Engineer: Which surface of this Planctomycetia acyl-CoA thioesterase does our 93-residue minibinder cover?

The target is MPDTLLAGYPVVVEQAVAWGEMDAYQHVNNVVYFRYFENSRLEYFRRLDWLAMQNDTGVGPILATTHARFRKPLTYPDAILIAARISEVGMDRLTMQHRIFSRRLGVVAAEGEGIIVTFDYARSVKAPVPDELRRRIAELEATANHAF

The starting binder is RDVEIYIAPLSDEEYAEVFEAQGREGLDPAEAGQALLEELVEYALEQLENAPPYDEEESRILILLPKEGDDLDVTILFRPFVDNFEEVVAAAQ

Modelled complex:
């Protein structure tokens, strides 16, 4: 079931819902879902070895836009699969998409999207997406048989 | 200098509809909706604080909660990285 619902996503992080992530309304606080997206985004960047590339080039990610669609509330206990893929590589930005699958519910509980700008931190300006980064993204996305 | 935050929230009735569709009955929708907005503002300010220094005149945040069907949608945008920020803010108000 998760294999079908997460098809096309090369990066998937599994983690438990923590009791403390629930708020007074007895569901995982909606803000926490953005942190879940961040976990899979950081794992995606790790698979690209972007930190080393940033150390060499000065060009790293900065989050410009984040979006979540909340379909079903998450609760403790649960195990979730947080998926990330890049759907578009622009001149100076990436579009990343997310899904959160709940093992307890057996469904995708939330979907997300983020716009990540490639940013020259030393000069504090946007930078073009490096050609090597484009190549690594295409290679990673190909592992999920994702049309890129 | 202060960070300007623009919010386009749901109405209380819209929060109630979404929460009911999600099986979250018994919530006070006004109270739960306000709590959501406060958490989103805190999250957005945290993201801006952790970002590299921006031109202070461009430190603006837009939080949108459009309702399409039974799902809750949240979008957060940070200037200066959104090309048509002022148009989006005007359309949301």
């Amino acid at each position: 079931m998760p294999d079908t619902l997460l098809a096309g996503y090369p990066v998937v992080v599994e983690q438990a819902v923590a009791w403390g992530e629930m708020d007074a309304y007895q569901h995982v606080n909606n803000v926490v879902y953005f942190r879940y997206f961040e976990n899979s985004r950081l794992e995606y960047f790790r698979r690209l070895d972007w930190l080393a590339m940033q150390n060499d080039t000065g060009v790293g990610p900065i989050l410009a836009t984040t979006h979540a669609r909340f379909r079903k509330p998450l609760t403790y206990p649960d195990a979730i699969l947080i998926a990330a893929r890049i759907s578009e590589v622009g001149m100076d930005r990436l579009t990343m998409q997310h899904r959160i699958f709940s093992r307890r519910l057996g469904v995708v509980a939330a979907e997300g999207e983020g716009i990540i700008v490639t940013f020259d931190y030393a000069r504090s300006v946007k930078a073009p997406v490096p050609d090597e980064l484009r190549r690594r993204i295409a290679e990673l996305e190909a592992t999920a048989n994702h049309a890129f | 200098r202060d960070v300007e935050i623009y919010i386009a929230p749901l109405s209380d009735e819209e929060y109630a509809e979404v929460f009911e569709a999600q099986g979250r009955e018994g919530l006070d929708p006004a109270e739960a909706g306000q709590a959501l907005l406060e958490e989103l503002v805190e999250y957005a300010l945290e993201q801006l604080e952790n970002a590299p220094p921006y031109d202070e005149e461009e430190s603006r945040i837009l939080i949108l909660l459009p309702k399409e069907g039974d799902d809750l949608d949240v979008t957060i945008l940070f200037r200066p990285f959104v090309d048509n920020f002022e148009e989006v803010v005007a359309a949301a108000q």

Analyst: An exposed strand edge, along with a neighbouring helix and loops. The binder's third strand pairs with the target's backbone from Ala64 to Phe70, while its second helix lies against the target's Asn30, Val31, Phe34 and Arg35. All structures and effects here come from comparing computer predictions, with nothing measured. Each mutant is judged against the parent, the best design up to that point.

Engineer: What does Glu39→Leu do in the binder's second helix?

Analyst: Computed binding stays about level, so the parent stands. Glutamate only grazes the target's Asn29 and Val31, whereas leucine rests against Val31. The binder's Leu40 also reaches target Phe34, but its Leu36 loses target Asn30, so the changes may offset each other.

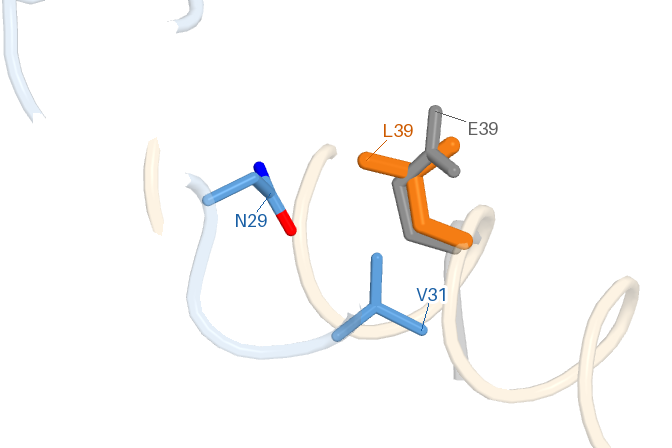
Glu39→Leu beside target Asn29 and Val31, with the old side chain gray, the new one orange and the target's residues blue. These views use one predicted model apiece and draw its polar contacts as dashes; some don't hold up in repeat predictions, and the text doesn't count them.

Engineer: And Leu72→Ile, in the third strand?

Analyst: That brings a large predicted loss. Both residues make backbone hydrogen bonds with the target's Phe70 and pack against it, so the contacts don't explain the drop. Isoleucine branches closer to the backbone, and the site may need leucine's particular shape.

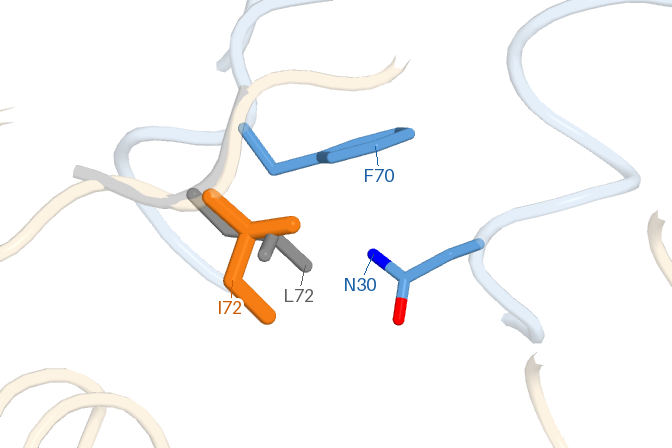
Leu72→Ile with target Asn30 and Phe70.

Engineer: How does Tyr43→Ala fare in the second helix?

Analyst: The modelled interaction gets weaker. Tyrosine spreads over the target's Val31, Phe34 and Arg35, while alanine hardly reaches Val31. A new contact between binder Gln22 and target Pro73 apparently cannot replace the broad cover of an aromatic ring.

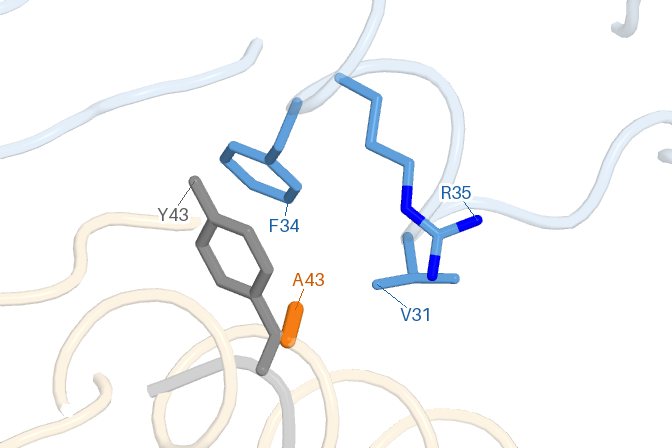
Tyr43→Ala with target Val31, Phe34 and Arg35.

Engineer: What about Glu68→Asp, in the second strand?

Analyst: Computed binding goes up, and this mutant becomes the parent. Glutamate has no lasting contact with the target, but aspartate forms a salt bridge with its Arg69. The shorter side chain probably places the same charge better, although binder Asp71 stops packing against target Arg71.

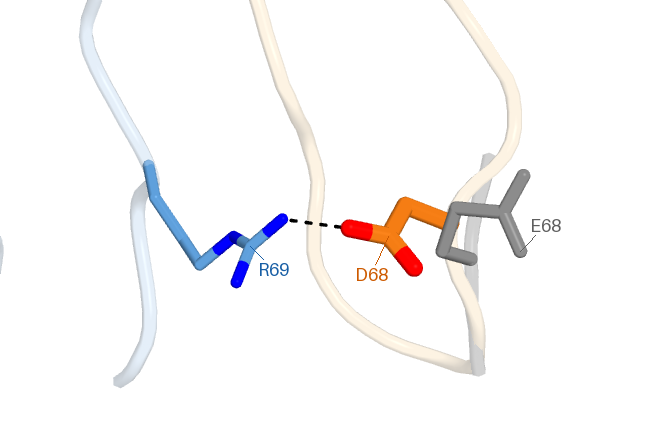
Glu68→Asp with target Arg69.

Engineer: With Asp68 in place, what comes of Leu27→Val?

Analyst: There is no real predicted change, and leucine stays. Either side chain in this binder loop leans on the target's Tyr25, suggesting that a smaller hydrophobic group suffices. Binder Asp73 loses its packing against target His67 at no evident cost.

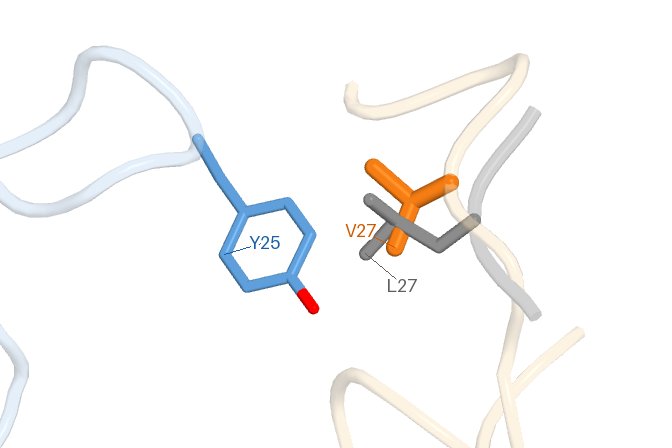
Leu27→Val with target Tyr25.

Engineer: What happens with Leu36→Tyr, in the second helix?

Analyst: The mutant is far inferior by the score. Tyrosine touches the target's Asn30 just as leucine does. Elsewhere, binder Glu39 gains target Val31 and binder Arg24 loses target Pro73. Those shifts hardly explain so large a loss, but the ring may be too bulky for this spot.

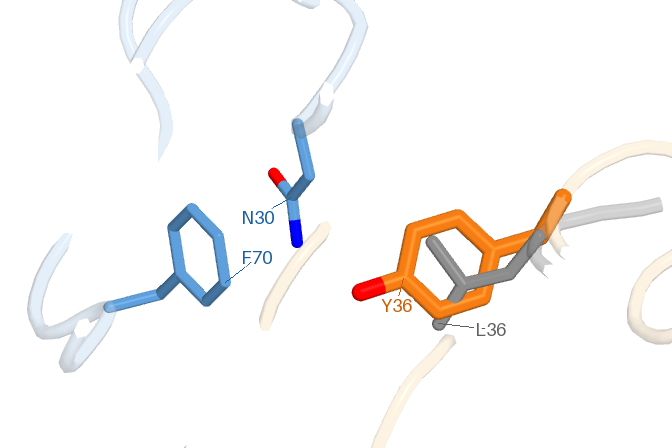
Leu36→Tyr with target Asn30 and Phe70.

Engineer: And Arg24→Lys, in the loop after the first helix?

Analyst: Predicted binding is much the same, so arginine remains. It lies against the target's His27 and Pro73, while lysine keeps only His27. Binder Gln22 gains packing on target Phe70, and binder Asp73 slips off target His67. The contact with Pro73 looks dispensable.

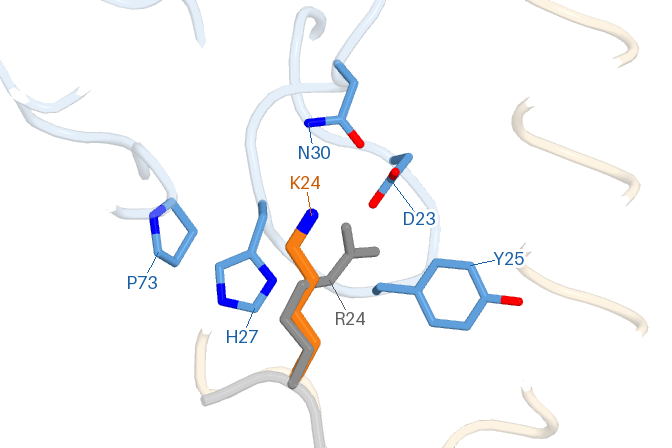
Arg24→Lys with target Asp23, Tyr25, His27, Asn30 and Pro73.

Engineer: What does Phe81→Ile do, just past the third strand?

Analyst: Computed binding goes down. Phenylalanine sits on a hydrophobic patch of the target formed by Ile62, Ala64 and Phe119. Isoleucine keeps Ile62 and Ala64, exchanges Phe119 for Val117 and adds a backbone hydrogen bond to target Lys126. The flat ring seems to fill this patch better.

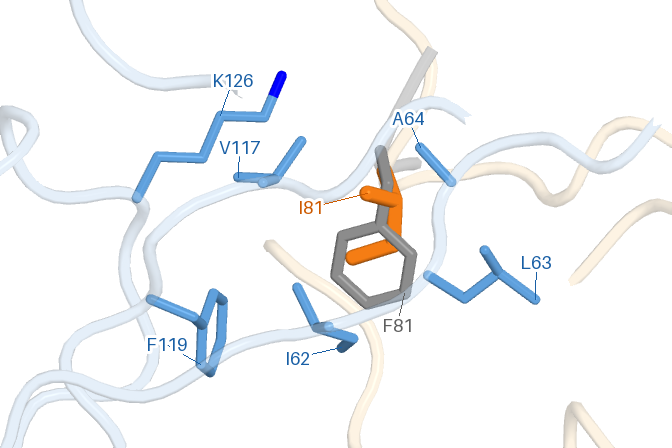
Phe81→Ile with target Ile62, Leu63, Ala64, Val117, Phe119 and Lys126.

Engineer: How about Leu72→Asn?

Analyst: The modelled interaction gets much weaker. Asparagine keeps the backbone pairing with the target's Phe70 but loses leucine's packing against it. Contacts around binder Gln22 and Arg24 rearrange, and the bridge from binder Asp68 to target Arg69 disappears. Together with the isoleucine result, this suggests that both shape and hydrophobicity matter here.

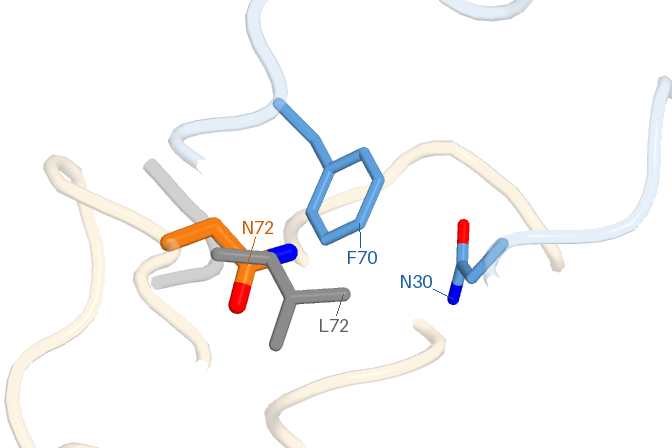
Leu72→Asn with target Asn30 and Phe70.

Engineer: And Phe78→Ala, further along that strand?

Analyst: The predicted loss is large. The backbone still pairs with the target's Ala64, but the ring's packing against that residue is gone. Binder Asp68 and Asp71 gain packing on target Arg69 and Arg71, respectively, without making up for it. The strand pairing probably needs side-chain bulk to support it.

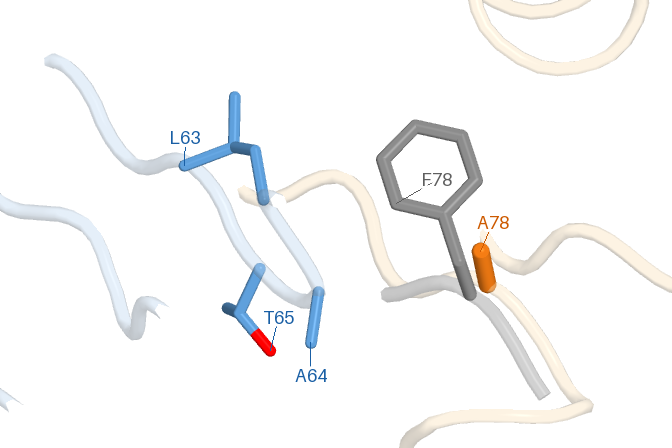
Phe78→Ala with target Leu63, Ala64 and Thr65.

Engineer: What is the effect of Pro66→Gln, in the second strand?

Analyst: It gives a predicted gain and is carried forward with Asp68 as the new parent. Neither residue holds a steady contact with the target, though binder Asp71 packs against target Arg71 again. The effect is probably indirect: proline lacks a backbone NH and restricts strand geometry, so glutamine may let the binder's sheet settle better.

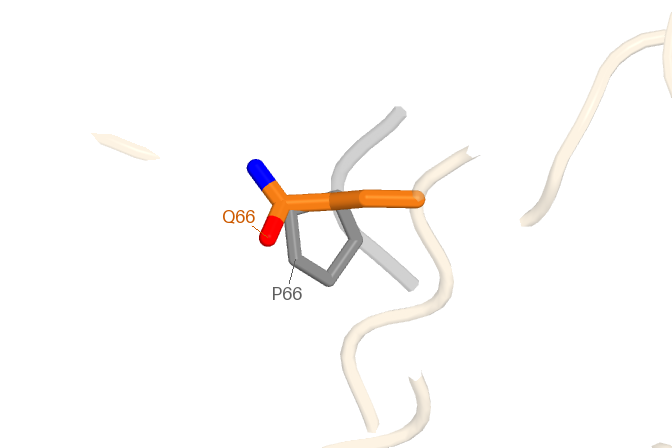
Pro66→Gln, with no target residue close enough to be drawn.

Engineer: On that parent, how does Ile76→Thr do in the third strand?

Analyst: It is inferior by the score. Threonine preserves the backbone pairing with the target's Thr66 but gives up isoleucine's packing there, and binder Tyr54 loses target Phe119. Both side chains branch near the backbone, so the smaller size and polar hydroxyl are the likely causes.

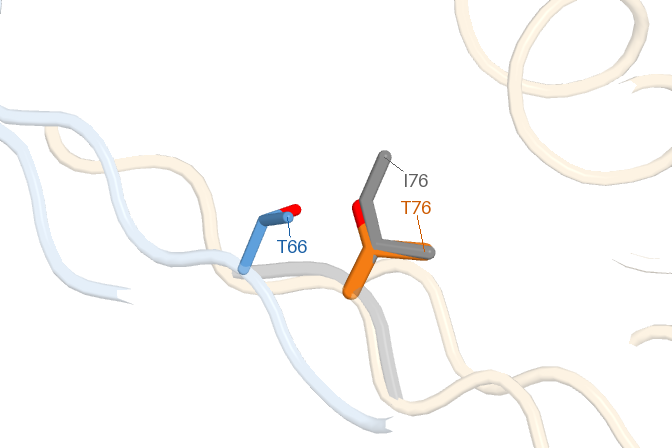
Ile76→Thr with target Thr66.

Engineer: What about reversing a charge in the second helix, with Glu46→Arg?

Analyst: Computed binding barely moves, and the parent is kept. Glutamate's salt bridge to the target's Arg35 is lost, arginine finds no stable partner, and binder Tyr43 also leaves Arg35. That bridge appears to contribute little, perhaps because water competes for the charges.

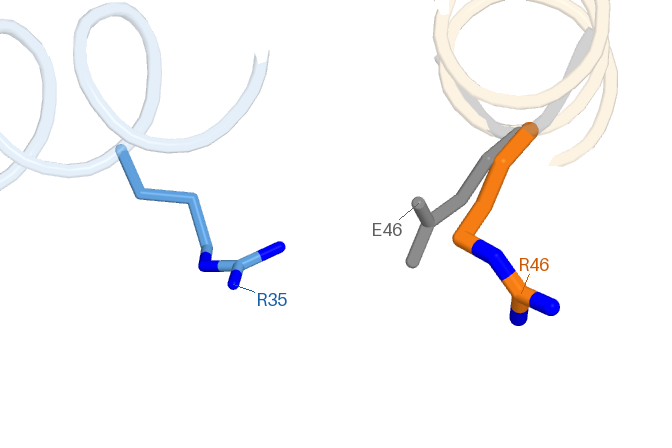
Glu46→Arg with target Arg35.

Engineer: And Arg24→Asn?

Analyst: The score is essentially unchanged. In this parent, arginine bridges to the target's Asp23, hydrogen-bonds to His27 and packs against His27 and Pro73. Asparagine retains only the hydrogen bond, and binder Gln22 loses its bond to the backbone of target Phe70. Neither length nor charge seems essential at this position.

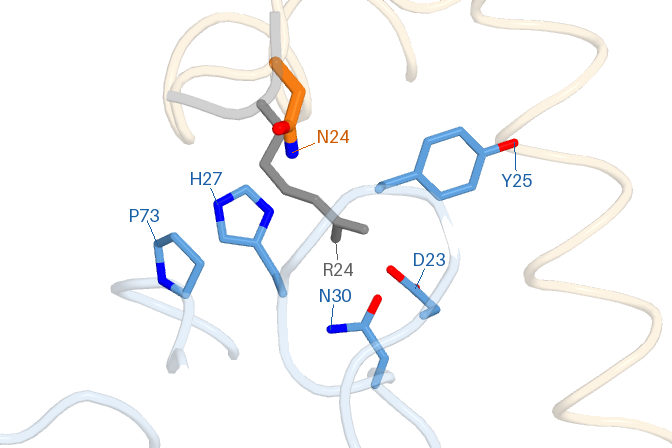
Arg24→Asn with target Asp23, Tyr25, His27, Asn30 and Pro73.

Engineer: What does Val74→Ser do, in the middle of the third strand?

Analyst: Computed binding goes down sharply. Serine still touches the target's Phe34 and Phe70 and pairs with the Ala68 backbone, but valine's backbone hydrogen bond to target His67 is lost. A small polar group is probably a poor filler beside those aromatic rings, and serine also favors strands less than valine does.

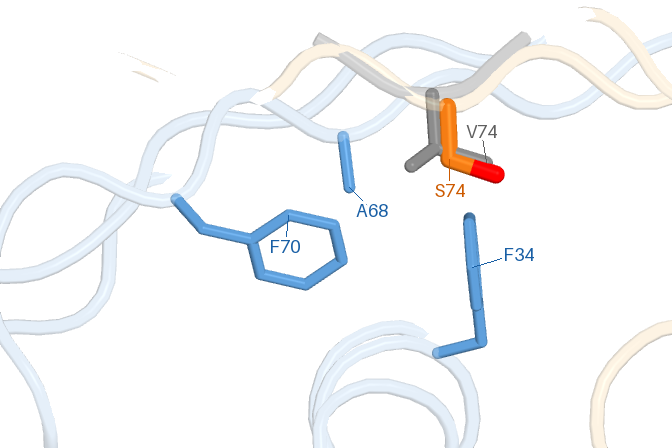
Val74→Ser with target Phe34, Ala68 and Phe70.

Engineer: How does Arg24→Gln compare?

Analyst: It comes out about even in the prediction, so arginine stays. Glutamine keeps the hydrogen bond to the target's His27 and the packing against His27 and Pro73, losing only the Asp23 salt bridge. As with lysine and asparagine, some contact with His27 persists.

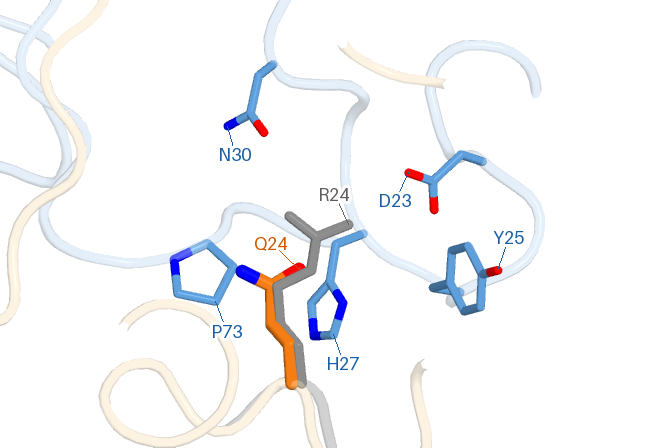
Arg24→Gln with target Asp23, Tyr25, His27, Asn30 and Pro73.

Engineer: And Asp71→Glu, in the third strand?

Analyst: The modelled interaction is about as strong as before, and the mutation is not adopted. Both acids lie against the target's Arg69 and Arg71. Aspartate forms a salt bridge with Arg71, and the longer glutamate bridges to Arg69 as well. That may add little because binder Asp68 and Asp73 already pair with Arg69.

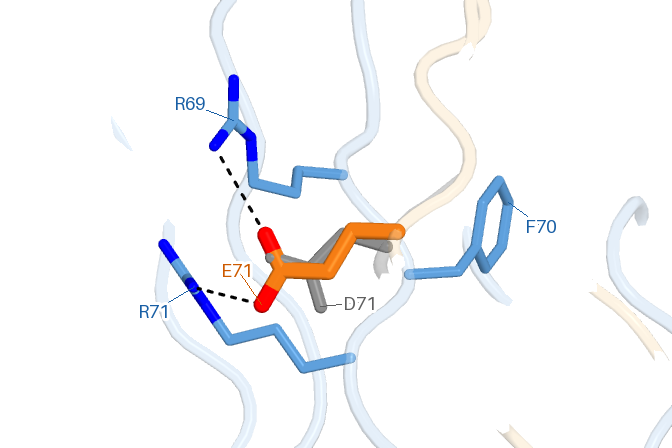
Asp71→Glu with target Arg69, Phe70 and Arg71.

Engineer: Which design is best overall?

Analyst: The one carrying Pro66→Gln + Glu68→Asp. It is superior to the start by the score, and its interface is predicted with confidence.

Its sequence is RDVEIYIAPLSDEEYAEVFEAQGREGLDPAEAGQALLEELVEYALEQLENAPPYDEEESRILILLQKDGDDLDVTILFRPFVDNFEEVVAAAQ

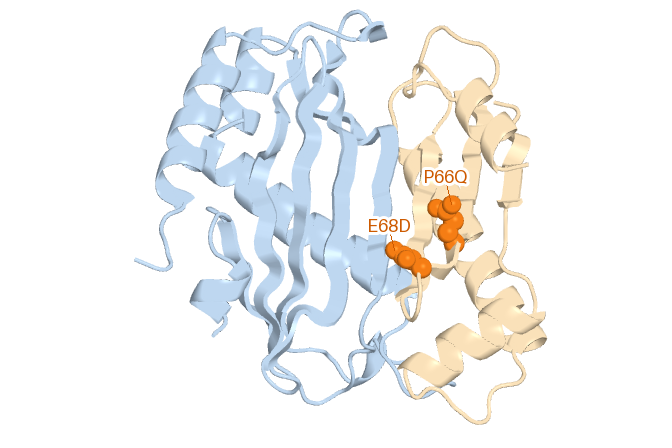
The whole final complex, with the target pale blue, the binder pale orange and the side chains that differ from the start as orange spheres.

Engineer: So what does this target want from a binder?

Analyst: The predictions favor a strand paired along the target's Ala64 to Phe70, backed by well-fitting hydrophobic side chains. On the binder, that means Leu72 against target Phe70, Val74 beside Phe34 and Phe70, Ile76 on Thr66 and Phe78 on Ala64. They also favor aromatic rings on either side: binder Tyr43 over target Val31 and Phe34, and binder Phe81 on the patch around target Ile62.

In the binder's second strand, they prefer aspartate to glutamate at 68, facing target Arg69, and glutamine to proline at 66. Binder positions 24, 27, 39, 46 and 71 tolerate the substitutions tried, and an extra salt bridge does not guarantee a predicted gain. The changes to avoid are small or polar replacements for the strand's hydrophobic residues, isoleucine at 72, tyrosine at 36, and removing the ring at 43 or 81.